The target is a Caldibacillus debilis protein containing a sporulation initiation phosphotransferase B C-terminal domain. Its binding site combines a helical surface, part hydrophobic and part polar, with neighbouring loops and a strand that carry charged side chains.

Target sequence: MKGKRGKKFFMQEEWDVVEILKKVRHDSLNHIQIVKGYLALEKIDKAKEALDHWTDRLRKESALSGLKGAKLSVLLLTYPYRQWPVRLEYELIGDGKSLRIEEERLAEWLENFLRKLNRSASWERENVLTLEMHFREKETYFSFLFSGSLNDPSFLKEIEQATEEPLYIDHAEDGRNRFSFELRWNENGKGKE

Starting 89-residue minibinder: NKVNVDKLAEEAKREVRRELGGIPHMQMELLMDIIDMVRESGPTEAEDIMNKLLEKVNKVRALPIDQELKDVLDDFADIFRDVLEDALQ

In silico complex, binder last:
């Protein structure tokens, strides 16, 4: 049966589970060692902040199980292990289980955006991208806020030009050290609406 | 030799981010905080500044930590020394 060769959305390679588990273990050891470092430096408040940050990340990763899209979940789960210059902070707001029709396109758009952003970001300054994923009945969109330093912000125009229906960019605002925009789409419970 | 510690701290932070940008975020934050601890301790002489930095680095390095983090701490100390020496010229 030749139909199985027609899997088109699959430009994405599956991550090797063993390698993911190794990275998770290494990351956990790193957090532990940093907390111990702050304690050795007698910086109790910093040690507590490091623990809270690690706890918050674990909670947010656990919330990804509420997404109905494997590609999007894997992208977000594996992002910290790529050691890219832009730190990603994300929050899922609402019920991510309703995301299903546009998941693959959304994940592909997001991966492309993240790769281009990180190629453009400067290592000289702290770079933070904040992603809010809104899945509420009347407010379904991704909100992006970047703070940091870009070597070449021209990729933003490429992203805008490459963004095609049903996806669209709204409320765009940009600068050398900061940009923001919303990625919106039509969710369609009965088809393309 | 007297040094403007606030200017040194900001330059050192920039250079550490440039040279060590690929390290885990939590490691980078620890390095930035060590620089701030040295600045806040109040030294104005280059030798005293470097000694205070090495004191903090060595406290962390003495822990039973992975060789990768030990190597990061050693590189960090070298980068800071280079920045300090440039500030004295």
């Amino acid at each position: 049966m030749k139909g199985k060769r027609g899997k088109k959305f699959f430009m994405q390679e599956e991550w090797d589970v063993v390698e993911i588990l190794k990275k998770v273990r290494h990351d956990s050891l790193n957090h532990i060692q940093i907390v111990k470092g702050y304690l050795a430096l007698e910086k109790i408040d910093k040690a507590k902040e490091a623990l809270d940050h690690w706890t918050d990340r674990l909670r947010k990763e656990s919330a990804l199980s509420g997404l109905k899209g494997a590609k999007l979940s894997v992208l977000l789960l594996t992002y910290p292990y790529r050691q890219w210059p832009v730190r990603l902070e994300y929050e899922l707001i609402g019920d991510g289980k309703s995301l299903r029709i546009e998941e693959e396109r959304l994940a592909e758009w997001l991966e492309n955006f993240l790769r281009k952003l990180n190629r453009s970001a400067s290592w000289e300054r702290e770079n933070v991208l904040t992603l809010e994923m809104h899945f509420r009945e009347k407010e379904t969109y991704f909100s992006f806020l970047f703070s940091g330093s870009l070597n070449d912000p021209s990729f933003l125009k490429e992203i805008e030009q490459a963004t095609e229906e049903p996806l669209y960019i709204d409320h765009a605002e940009d600068g050398r050290n900061r940009f923001s925009f919303e990625l919106r789409w039509n969710e369609n419970g009965k088809g393309k609406e | 030799n007297k040094v403007n510690v606030d200017k040194l701290a900001e330059e050192a932070k920039r250079e550490v981010r440039r040279e060590l940008g690929g390290i885990p975020h939590m490691q980078m934050e620890l390095l930035m905080d060590i620089i701030d601890m040295v600045r806040e301790s109040g030294p104005t002489e280059a030798e005293d500044i470097m000694n205070k930095l090495l004191e903090k680095v060595n406290k962390v390095r003495a822990l039973p930590i992975d060789q990768e983090l030990k190597d990061v701490l050693d590189d960090f100390a070298d980068i800071f020394r280079d920045v300090l020496e440039d500030a004295l010229q």

Nothing here is measured experimentally; all structures and binding effects are computational predictions.

The binder's second and third helices cover target I34, G37, Y38 and L41, while the following loop rests against target Q33. Each variant is compared with the parent sequence, meaning the best design so far, and a change is carried forward only where stated.

Q: Binder G21, in the loop after helix 1, grazes target W123. What does G21D do?

A: Predicted binding is greatly reduced, and no reliable pose emerges. The loop may need glycine's small size or its unusual backbone freedom.

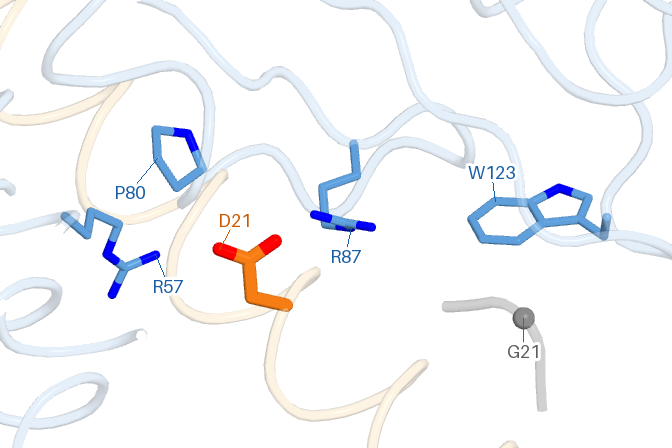
G21D overlaid on the parent pose, with the old residue gray, the new one orange, and target R57, P80, R87 and W123 blue. Only one of the repeated predictions is pictured each time, with dashes for its possible hydrogen bonds; a bond that most other predictions lack is treated as absent in the text.

Q: Next door, binder G22 brushes target Q83 and W123. How does G22H fare?

A: Predicted binding is essentially unchanged. Histidine makes the same faint contacts, although binder D66 stops packing against target Q33. This position seems to have room for a side chain but little for histidine to grip.

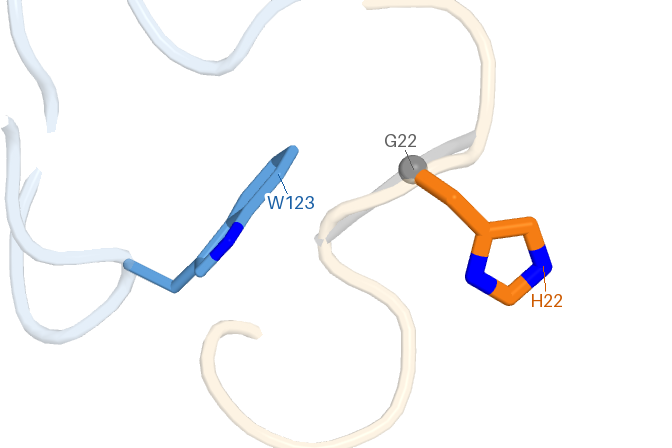
G22H beside target W123.

Q: Binder L30, in helix 2, lies against target I34 and Y38 and has a backbone hydrogen bond to Y38. What happens with L30K?

A: The variant performs about like the parent sequence in silico. Lysine keeps only the packing against Y38, and binder D66 loses its packing with target Q33. Meanwhile, binder R14 meets target E124 and binder H25 hydrogen-bonds to the backbone of target W84, so gains may offset losses.

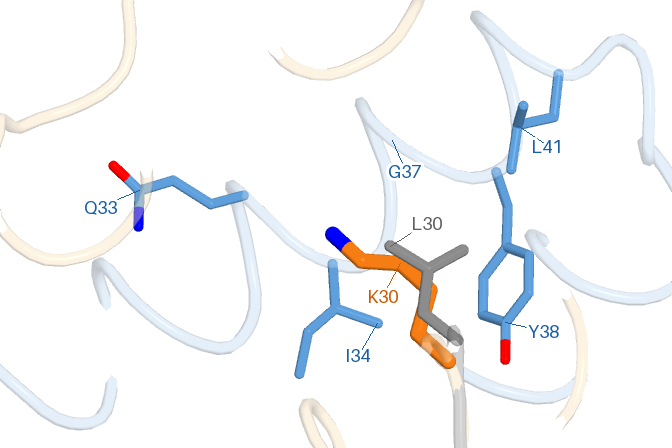
L30K with target Q33, I34, G37, Y38 and L41.

Q: Binder I65, in the loop before helix 4, rests on target Q33. What follows from I65S?

A: The change is predicted to weaken binding severely, leaving no dependable pose. Small, polar serine probably cannot replace isoleucine's packing.

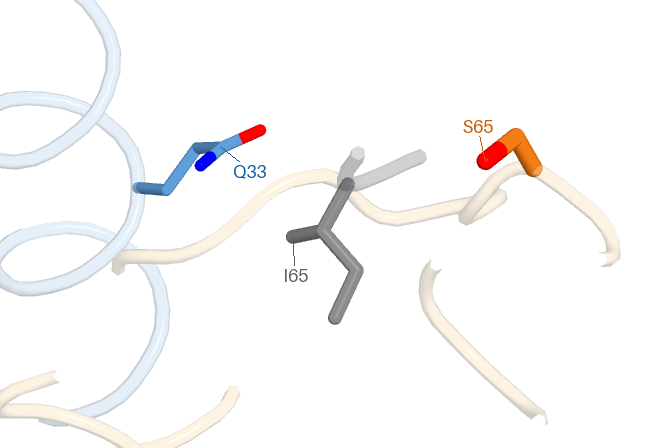
I65S overlaid on the parent pose near target Q33.

Q: What about I65Y, which puts an aromatic ring at that same contact with target Q33?

A: Predicted binding is sharply reduced, and the binder's placement becomes uncertain. Together with serine, this suggests that the position needs a particular shape, which extra bulk does not supply.

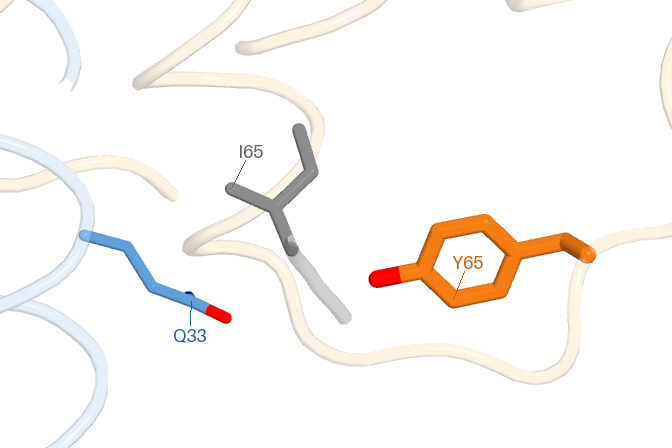
I65Y and target Q33, shown in the parent pose.

Q: Back at binder L30, which touches target I34 and Y38, what does L30F do?

A: Predicted binding is improved, and L30F joins the parent sequence. Phenylalanine keeps both neighbours and also reaches target G37 and L41. Because glycine has no side chain, G37 probably leaves a hollow that the broad ring covers better than leucine or lysine does.

Elsewhere, binder R14 gains target E124, and binder H25 bonds to the backbone of target W84. Binder M26 trades target A50 for N30, which binder P24 releases.

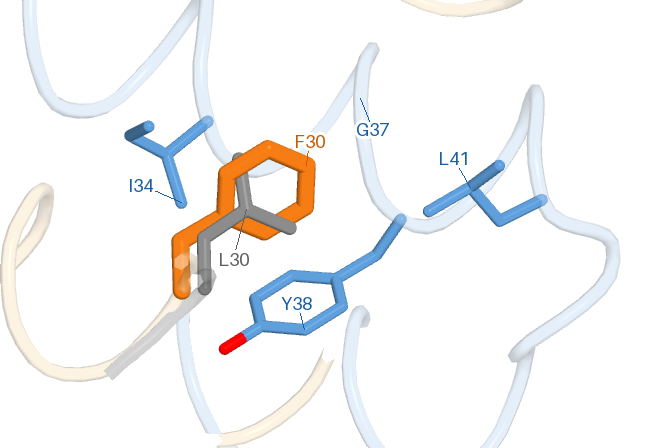
L30F among target I34, G37, Y38 and L41.

Q: Binder D71, in helix 4, has no consistent target contact. What comes of lengthening it with D71E?

A: Predicted binding stays about level. Glutamate finds no lasting partner either, so it presumably keeps the same charge where there is space to spare.

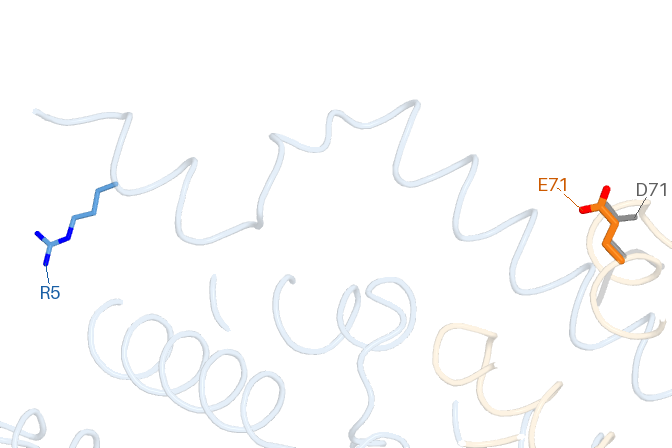
D71E near target R5.

Q: Binder Q27, in helix 2, now leans on target I34. How does Q27F fare?

A: It underperforms badly in silico. The binder adopts a different pose, with F27 against target L21. The ring may fit poorly in glutamine's place and favor another hydrophobic surface.

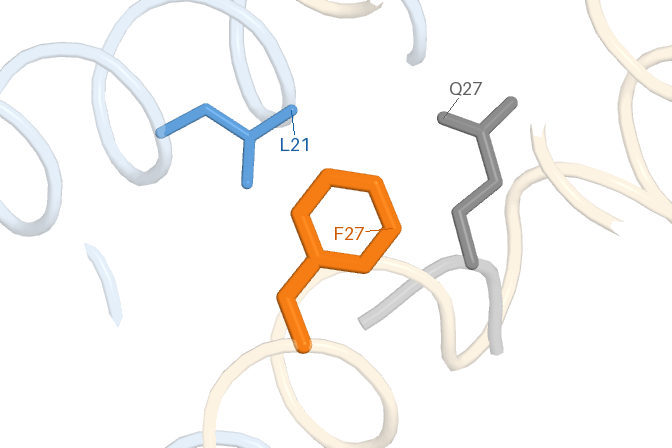
Q27F with target L21, the parent binder overlaid on the variant's pose.

Q: Binder D75, in helix 4, makes no regular contact with the target. What does D75E do?

A: It is predicted to destabilize the complex markedly. Glutamate gains no partner, and the pose shifts: binder R18 and M26 lose their packing with target E124 and N30, respectively, and binder E68 loses its hydrogen bond to target H26. The contacts do not explain why so small a change moves the binder.

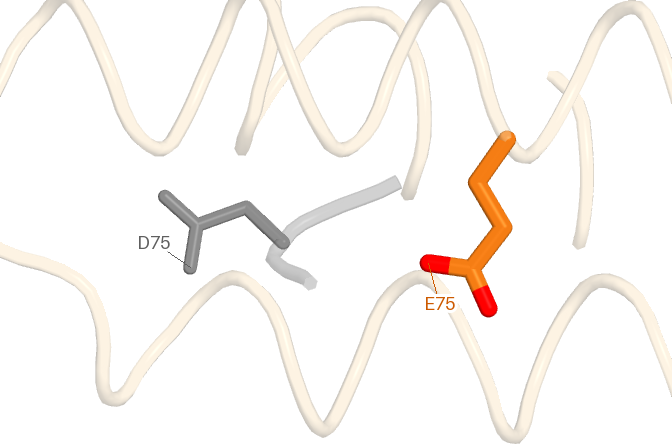
D75E, with the parent binder overlaid on the variant's pose.

Q: Further along helix 4, binder D82 also lacks a steady target partner. What happens with D82M?

A: Predicted binding is far weaker, with no trustworthy pose. Interface contacts offer no explanation, though the lost charge might matter within the binder.

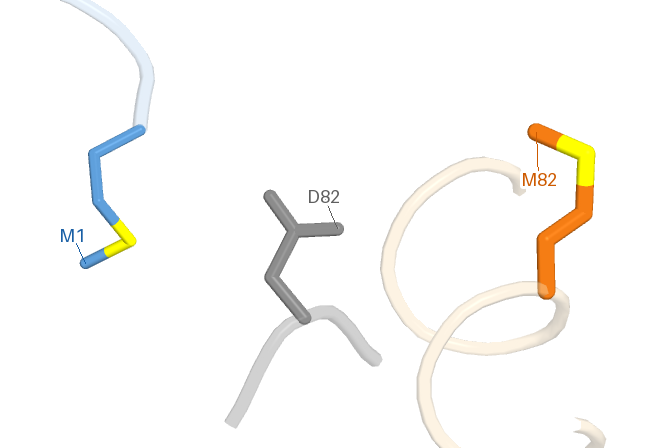
D82M overlaid on the parent pose near target M1.

Q: Binder I65 packs against target Q33. What does its isomer do in I65L?

A: Leucine is predicted to impair binding heavily, and no clear pose is found. Since size and hydrophobicity are preserved, isoleucine's branch next to the backbone may be what supports this loop. Serine and tyrosine lack that branch too.

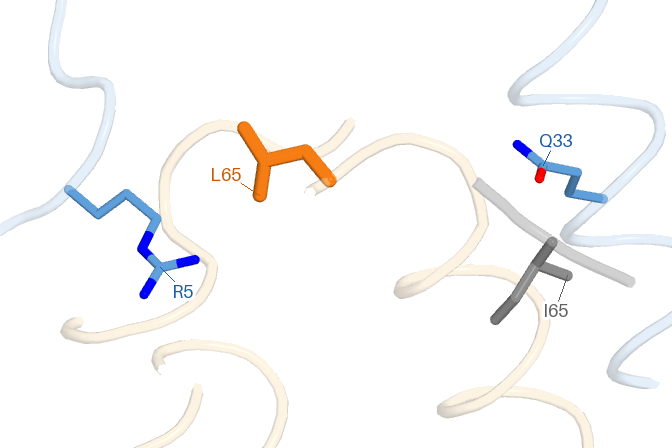
I65L overlaid on the parent pose with target R5 and Q33.

Q: Binder G21 only skims target W123. What does a hydrophobic side chain do there, in G21L?

A: The variant falls far behind in silico and cannot be placed reliably. With aspartate and leucine faring alike, the likely problem is the loss of glycine itself.

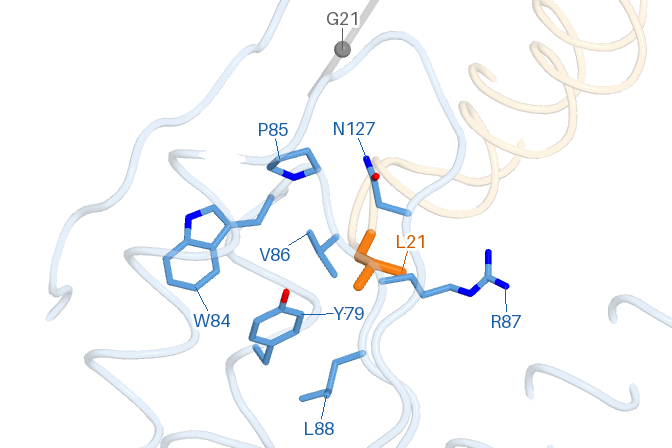
G21L overlaid on the parent pose near target residues including W84, P85, V86 and R87.

Q: Binder F30 covers target I34, G37, Y38 and L41. What follows from adding a hydroxyl with F30Y?

A: Predicted binding is practically unchanged, so phenylalanine stays. Tyrosine retains the packing and adds a hydrogen bond to the backbone of target G37. That bond may only repay the cost of taking the hydroxyl out of water.

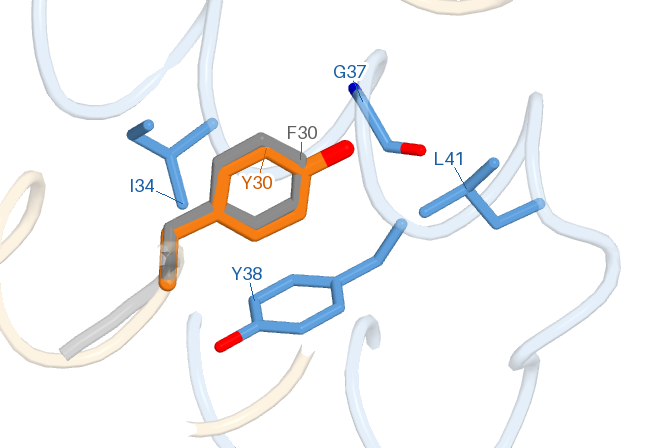
F30Y among target I34, G37, Y38 and L41.

Q: Binder V72, in helix 4, has no persistent target contact. How does V72L fare?

A: It is predicted to weaken binding. Leucine just brushes target R5, which hardly accounts for the loss; the larger side chain may disturb the binder's own packing.

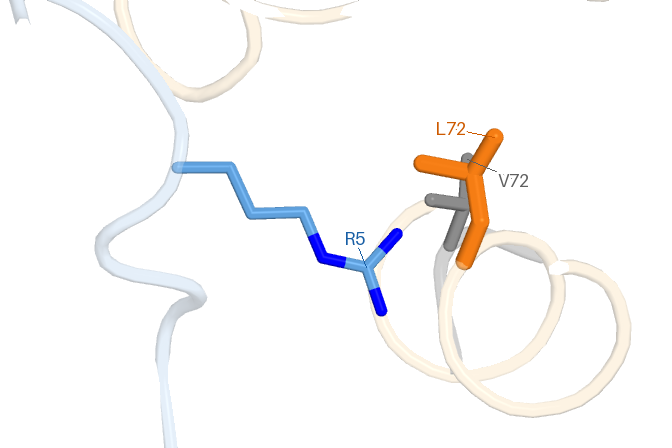
V72L beside target R5.

Q: Binder E19, in helix 1, does not steadily engage the target. What comes of shortening it with E19D?

A: There is little difference in predicted binding. Aspartate likewise has no regular partner, suggesting that the acid's reach matters little here.

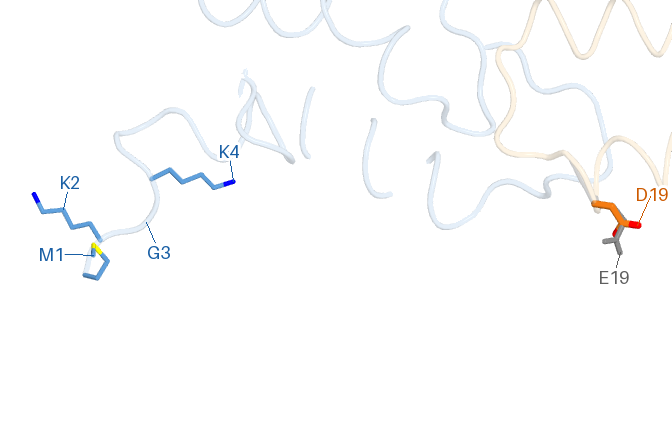
E19D near target M1, K2, G3 and K4.

Q: Its helix 1 neighbour, binder L20, also has no lasting target contact. What does L20E do?

A: Predicted binding is drastically reduced, and the pose is unresolved. Target contacts give no reason, but leucine may support the binder's hydrophobic core, where a charge would be costly.

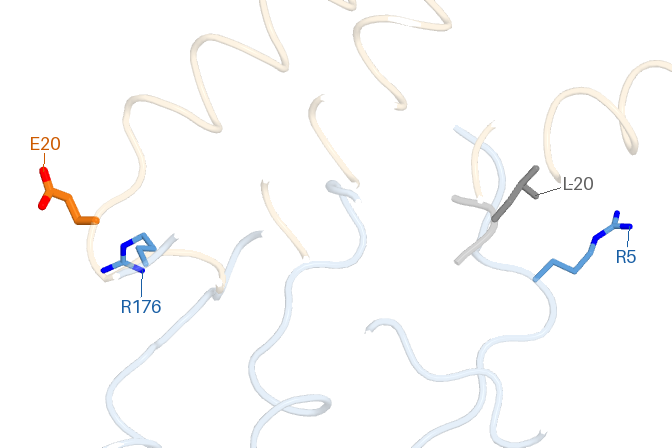
L20E overlaid on the parent pose with target R5 and R176.

Q: Binder E29, in helix 2, sits near the like charge of target E126. What happens with E29D?

A: The change is predicted to strengthen binding and is carried forward. Aspartate remains near E126 but forms a salt bridge with target R87. The shorter side chain probably positions its charge better for the arginine, adding attraction even though the repulsion persists.

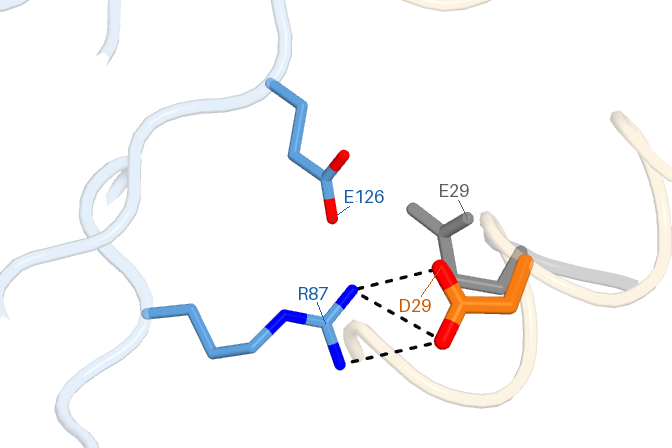
E29D with target R87 and E126.

The best design overall carries E29D/L30F. It far outperforms the start in silico, and its interface is predicted with confidence.

Final sequence: NKVNVDKLAEEAKREVRRELGGIPHMQMDFLMDIIDMVRESGPTEAEDIMNKLLEKVNKVRALPIDQELKDVLDDFADIFRDVLEDALQ

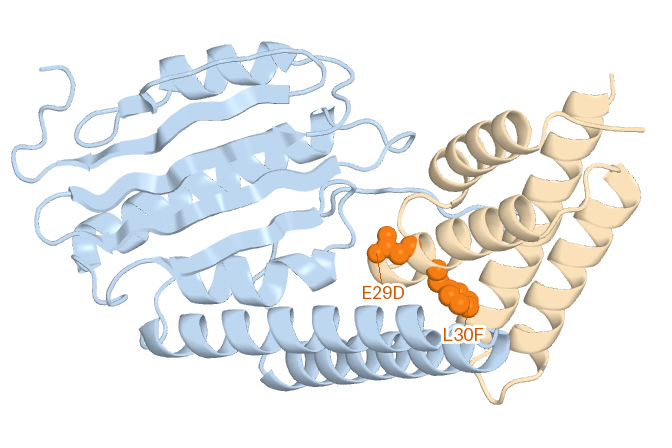
The final complex, with the target pale blue, the binder pale orange and the E29D/L30F side chains as orange spheres.

Against this target, the predictions favor an aromatic ring at binder position 30, covering target I34, G37, Y38 and L41, and a short acid at binder position 29, facing target R87. Around them, the modelled interface places hydrophobic binder I34, M37 and V60 against target L41 and pairs binder D33 with target Y38 and K46, although no variant tests those positions.

The predictions also favor keeping binder Q27 beside target N30 and I34, isoleucine specifically at binder position 65 against target Q33, and glycine at binder position 21. They argue against phenylalanine at binder position 27 and against the changes L20E, V72L, D75E and D82M: a residue without steady target contacts is not necessarily free to change.